# Shaping a minibinder for a putative Se/S carrier protein

How does a small helical protein grip a surface that mixes greasy side chains, exposed backbone and charges? It has to cover the hydrophobic parts while finding partners for the polar groups it takes out of water. That is the problem posed by this site on a putative Se/S carrier protein-like domain-containing protein from Bacillota.

Target sequence: MNLDSYYVATFYSTNYALKCEKILKTKNLNIKLIPVPRQVSSNCGLAARFSPECLSIFLDLCKEGTIEVEGVYSVEKDGKSLTFTELDLT

Starting binder, 88 residues: PNIFIEMIFEYLRKYPRFGLSEKELEEYRKEVDEEYESFSKEDRGEAIEILGGYLSMPKNYELESKEELIDFLENMIRDLRKLRKELQ

The two are predicted to dock like this:
Amino acid sequence: MNLDSYYVATFYSTNYALKCEKILKTKNLNIKLIPVPRQVSSNCGLAARFSPECLSIFLDLCKEGTIEVEGVYSVEKDGKSLTFTELDLT
Amino acid sequence: PNIFIEMIFEYLRKYPRFGLSEKELEEYRKEVDEEYESFSKEDRGEAIEILGGYLSMPKNYELESKEELIDFLENMIRDLRKLRKELQ
Repeated sequence: MNLDSYYVATFYSTNYALKCEKILKTKNLNIKLIPVPRQVSSNCGLAARFSPECLSIFLDLCKEGTIEVEGVYSVEKDGKSLTFTELDLT
Repeated sequence: PNIFIEMIFEYLRKYPRFGLSEKELEEYRKEVDEEYESFSKEDRGEAIEILGGYLSMPKNYELESKEELIDFLENMIRDLRKLRKELQ
């Protein structure tokens, strides 16, 4: 795990999360489903975690409609705690 | 007993519990069972889809802390409750 930074995407339902995982596996993108951290508000308790090198491709897939997400957060370590910042996807 | 719930908890027993006791884990198991059993037969298919996600996740990701394990368990229960509420 990259302790300095990563990204978390949230979903409207478990079905969206599973669809995202399946599609990203066919494209050989390394993402992991994780439990949504309690610091993040989401309609679904599963989220996708991915490293910074995947961000551009991930966002392109969102823009073209290949995957649909509720939101995307950057996660950075701040001392012993994590800081979650929601990205503006508009 | 629902096979998806059984398999989920079988996976969780293989992983570190980070100090969560067997009694605490069994209490979560009972709560998940109760939520599932509260669905009508017509709605159980949708509940199974949620449980499928919670079974699929540990195949590709090992939980890393007590906080993550508790989030996993509580998120699963919350998703089931939310679904049942939406179907009423």

Nothing here is tested at the bench: structures and effects on binding are all computed.

At the start, the binder's helix 3 and the following loop lie against target L33, I34, P35 and L46, while helix 4 reaches target V36, R38 and G45. Each step modifies the current lead, the best design so far.

## Step 1: M57F

Introduced into the starting design, M57F produces a large predicted loss in binding. In helix 3, methionine touches target L33, I34, P35 and L46. Phenylalanine keeps the first three but loses L46, and binder S56 and N60 lose their hydrogen bonds to target E21. The rigid ring may fit these surroundings poorly, and it is not kept.

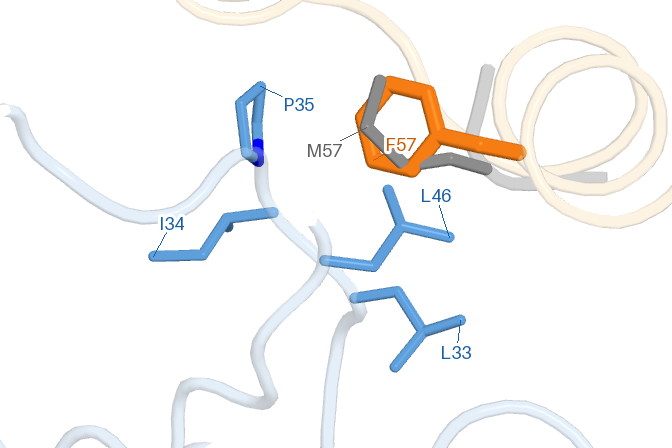
M57F beside target L33, I34, P35 and L46, with the old side chain gray, the new one orange and target residues blue. In every panel, a dashed line is a polar contact in that particular model; the text counts only contacts that most of the models share.

## Step 2: N60Y and E64R

Binding-wise, the N60Y/E64R variant is predicted to be severely impaired. In the lead, binder N60 hydrogen-bonds to target E21, and loop residue E64 forms a salt bridge with target R49. The variant has no reliable modelled placement. Arginine facing arginine could repel, but the two replacements cannot be separated, and both are dropped.

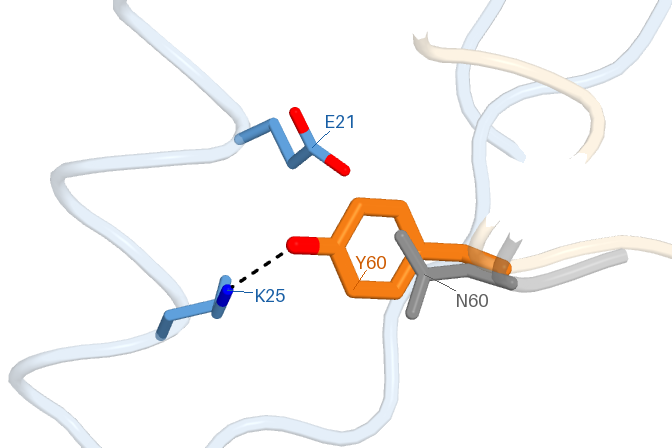
N60Y with target E21 and K25.

## Step 3: D79E

With D79E, the binder is expected to bind much less readily. Aspartate in helix 4 hydrogen-bonds to the backbone of target G45. Glutamate keeps the charge and adds one carbon, yet the complex cannot be modelled with confidence, so the cause is unclear. Aspartate stays.

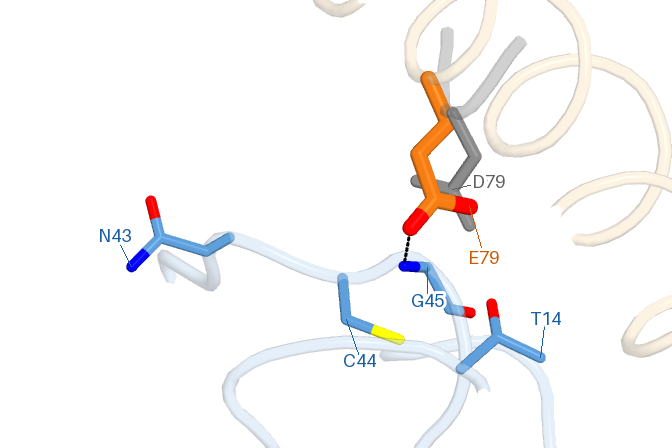
D79E with target T14, N43, C44 and G45.

## Step 4: Y61F and F72L

Together, Y61F and F72L produce a predicted loss in binding. Without its hydroxyl, the binder's loop ring moves from target K32, I34 and R49 to L33, P35 and L46. Leucine in helix 4 still touches target P35, but binder hydrogen bonds to target N15 and E21 disappear. The rearrangement may cost more than it returns, and neither replacement is kept.

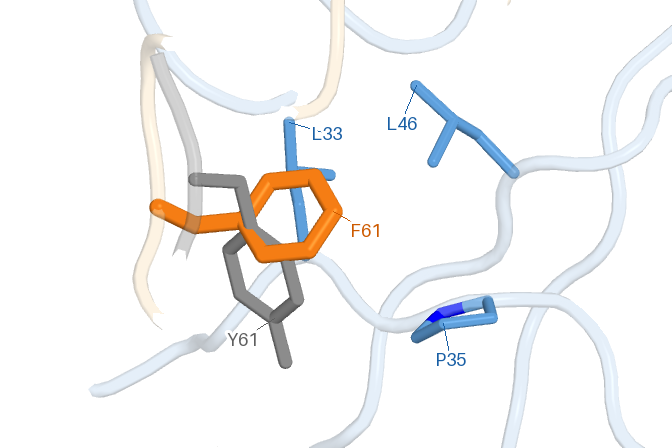
Y61F with target L33, P35 and L46, the old binder laid onto the new pose.

## Step 5: K82Q

Modelled binding of the K82Q variant is impaired. Both side chains only graze target N43 from helix 4, and elsewhere binder D71 stops packing against target R38. The replacement removes a positive charge, but the contacts offer little explanation. Lysine stays.

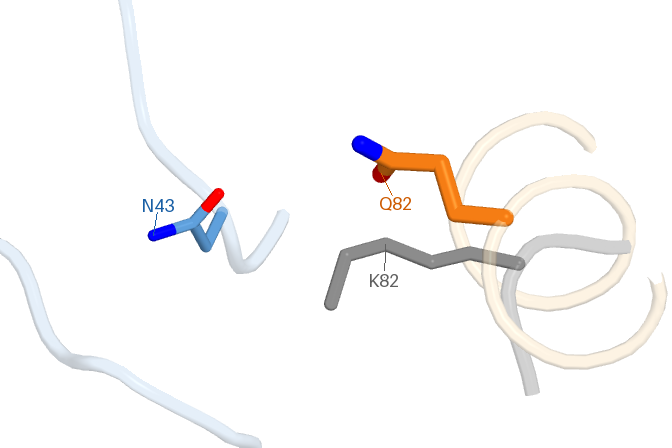
K82Q with target N43.

## Step 6: G53A and Y61N

Carrying G53A and Y61N, the binder is predicted to bind more readily. In helix 3, alanine's methyl rests on target T14 and L18, which glycine hardly reaches. In the loop, asparagine gives up tyrosine's contacts with target I34 and R49, keeps K32, and hydrogen-bonds to E21 and the L33 backbone. Binder S56 and N60 release E21.

Alanine generally steadies helices, and a short amide suits exposed backbone, so either could contribute. The pair enters the current lead.

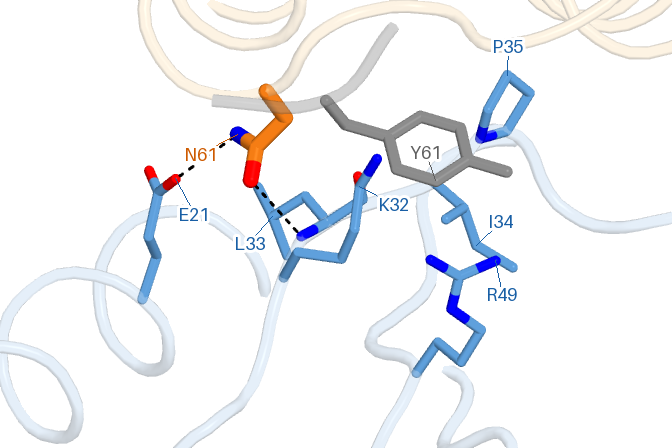
Y61N with target E21, K32, L33, I34, P35 and R49.

## Step 7: Y54I and D71E

Introduced into the new lead, Y54I and D71E produce a steep drop in computed binding. In the lead, Y54 of helix 3 covers target G45 and L46, while D71 of helix 4 touches target P35 and pairs with R38. No dependable arrangement emerges for the variant. Losing the ring or lengthening the acid could be responsible, and both changes are dropped.

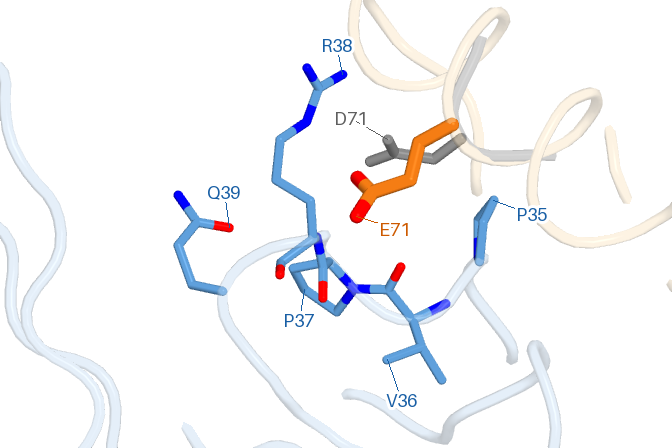
D71E with target P35, R38 and their neighbours, the variant laid onto the earlier design's pose.

## Step 8: D79E

In predicted binding, the D79E variant is now essentially unchanged. Like aspartate, glutamate touches target C44 and hydrogen-bonds to the G45 backbone. The contrast with step 3 suggests that tolerance for the longer acid depends on the rest of the interface. The lead retains aspartate.

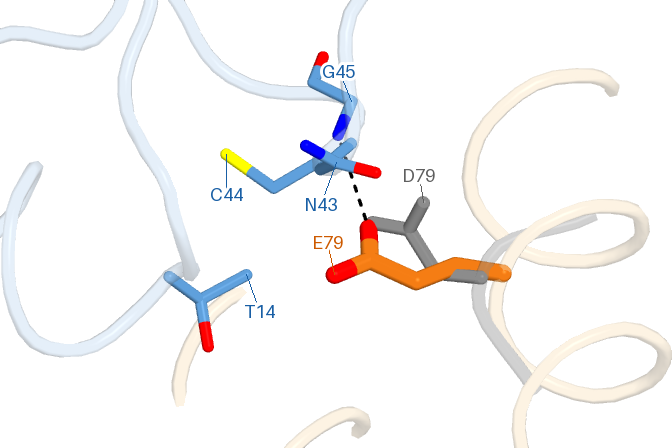
D79E with target T14, N43, C44 and G45.

## Step 9: E62Y and D71H

With E62Y and D71H, the binder is expected to bind far less readily. Loop position 62 trades a backbone hydrogen bond to target K32 for packing on I34 and P35. Histidine touches target R38 but forms no salt bridge. The binder also shifts, pulling its A53 off target T14 and L18. The new packing apparently cannot offset these losses, and the pair is discarded.

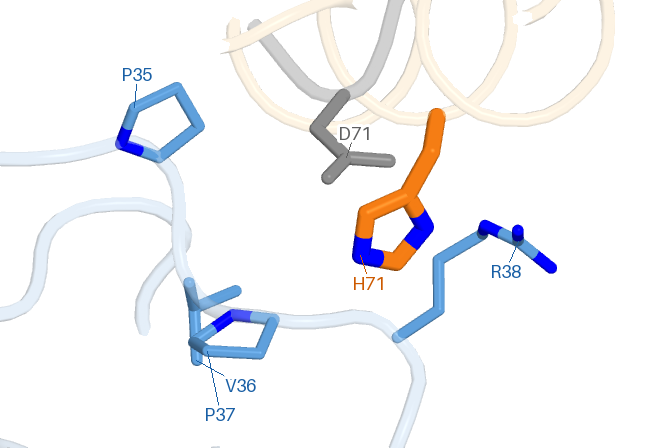
D71H with target P35, V36, P37 and R38.

## Step 10: M57F

Introduced into the current lead, M57F produces a predicted gain in binding. Methionine here touches target L33, P35 and L46; phenylalanine keeps all three and adds I34, as a broad ring on a hydrophobic patch can. Since step 1, the binder has acquired A53 and N61, which may let the ring settle differently. F57 is carried forward.

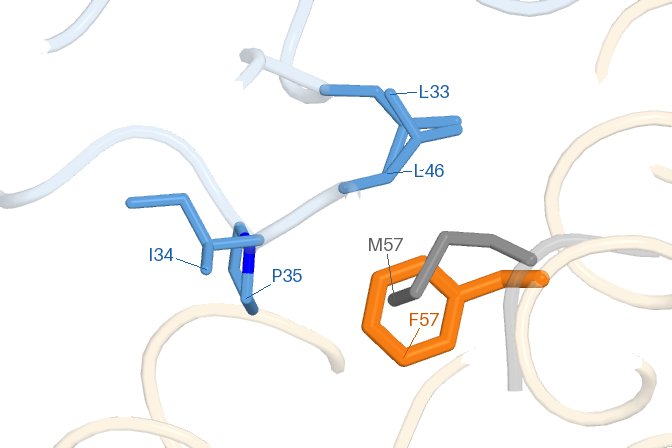
M57F with target L33, I34, P35 and L46.

## Step 11: I50V

Binding-wise, the I50V variant is modelled as about the same. Either side chain in helix 3 only brushes target T14, so one carbon fewer probably matters little. Binder E49 gains a hydrogen bond to target N15 without evident benefit. Isoleucine stays.

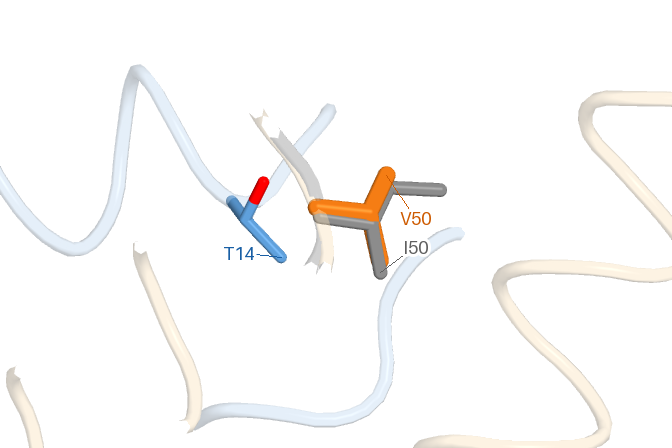
I50V with target T14.

## Step 12: F72R

Given F72R, the binder is predicted to bind much less readily. Phenylalanine in helix 4 lies against target P35, and aromatic rings pair well with proline. The variant's position on the target is uncertain, but a charge plausibly suits this nonpolar spot badly. F72 remains.

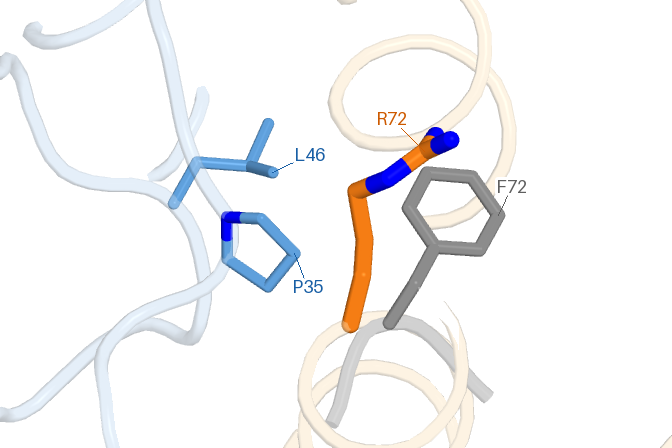
F72R with target P35 and L46, the variant laid onto the earlier design's pose.

## Step 13: E68Q

Placed in the current lead, E68Q produces a gain in computed binding. Glutamate in helix 4 only skims target I34, P35 and R49, whereas glutamine packs against P35. Binder N60 also gains a backbone hydrogen bond to target K32. A neutral amide is probably cheaper to bury beside proline than a carboxylate. Q68 joins the lead.

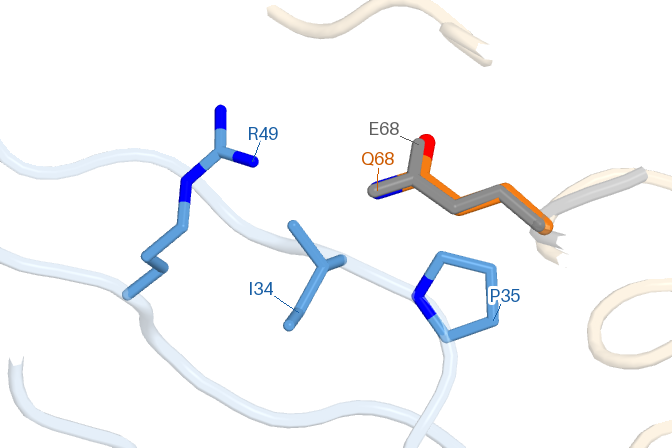
E68Q with target I34, P35 and R49.

## Step 14: E49L

Predicted binding of the E49L variant is effectively unchanged. Glutamate in helix 3 makes only glancing contact with target T14 and N15, and leucine only with T14. There seems to be little surface within reach to bury, so the lead keeps E49.

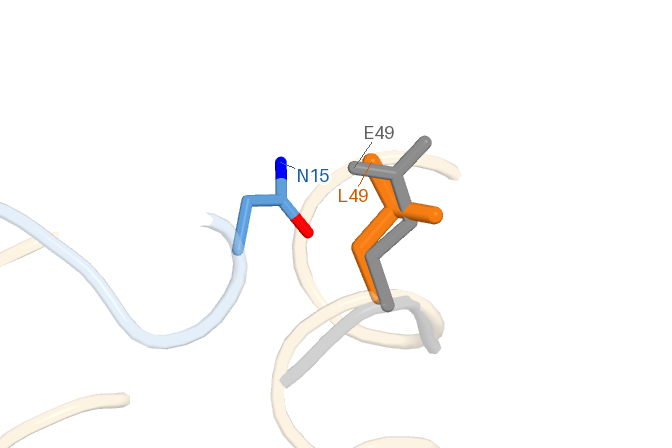
E49L with target N15.

## Step 15: E49H

With E49H, the binder is expected to bind much as before. Histidine, like leucine, just grazes target T14. Acidic, aliphatic and aromatic side chains fare alike, suggesting a peripheral position. Glutamate again stays.

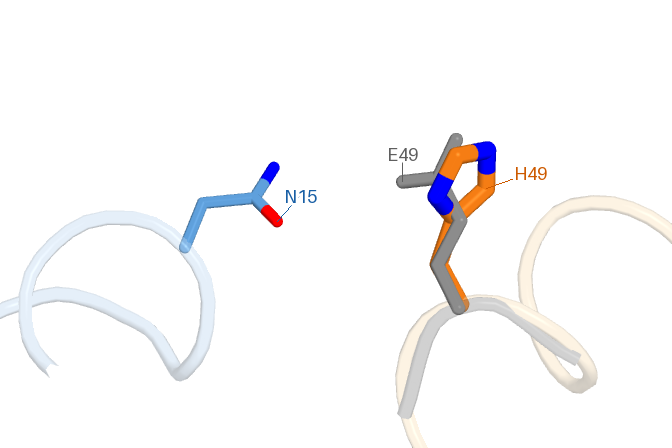
E49H with target N15.

## Step 16: D71H

On its own, D71H produces a large predicted loss in binding. Histidine lies against target P37 and R38, but aspartate's salt bridge to R38 and its contact with P35 are gone, as is binder N60's backbone bond to target K32. A mostly neutral ring seems a poor substitute for the charge pair, consistent with step 9. D71 stays.

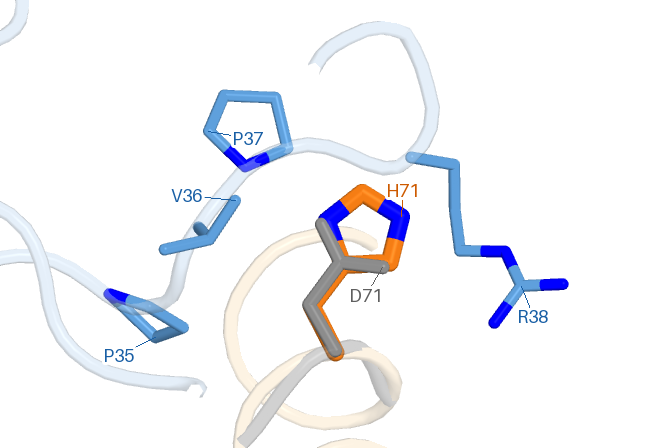
D71H with target P35, V36, P37 and R38.

## The resulting design

The best design comes from step 13 and carries G53A, M57F, Y61N and E68Q. Its interface is modelled with confidence, and its predicted binding is far better than that of the starting design.

Final sequence: PNIFIEMIFEYLRKYPRFGLSEKELEEYRKEVDEEYESFSKEDRGEAIEILGAYLSFPKNNELESKEQLIDFLENMIRDLRKLRKELQ

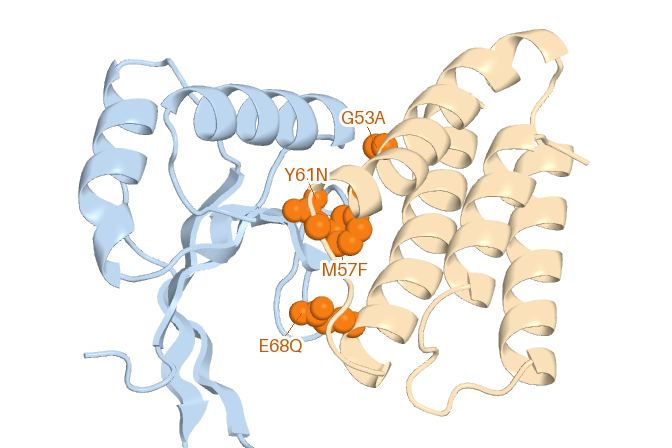
The final complex, with the target pale blue, the binder pale orange and side chains that differ from the start as orange spheres.

## What this target wants

The predictions favor a covered hydrophobic centre. Binder F57 spans target L33, I34, P35 and L46, provided its surroundings accommodate the ring. Y54 adds cover on L46, while L63, F72 and a neutral Q68 gather around P35. A small A53 against target T14 and L18 and a short amide, N61, bonding to E21 and the L33 backbone, are favored as a pair.

Around that centre, the models favor matched polar partners: acidic binder D71 and E64 for target R38 and R49, and N75 and D79 for the exposed backbone at V36 and G45. Binder N60 bonds to target K25 and K32, and K82 to N43.

Binder positions 49 and 50 appear tolerant of the changes tried. The predictions argue against arginine at 72, histidine at 71 and glutamine at 82. They also caution against judging a replacement in only one background, since M57F and D79E each fare differently once other binder residues change.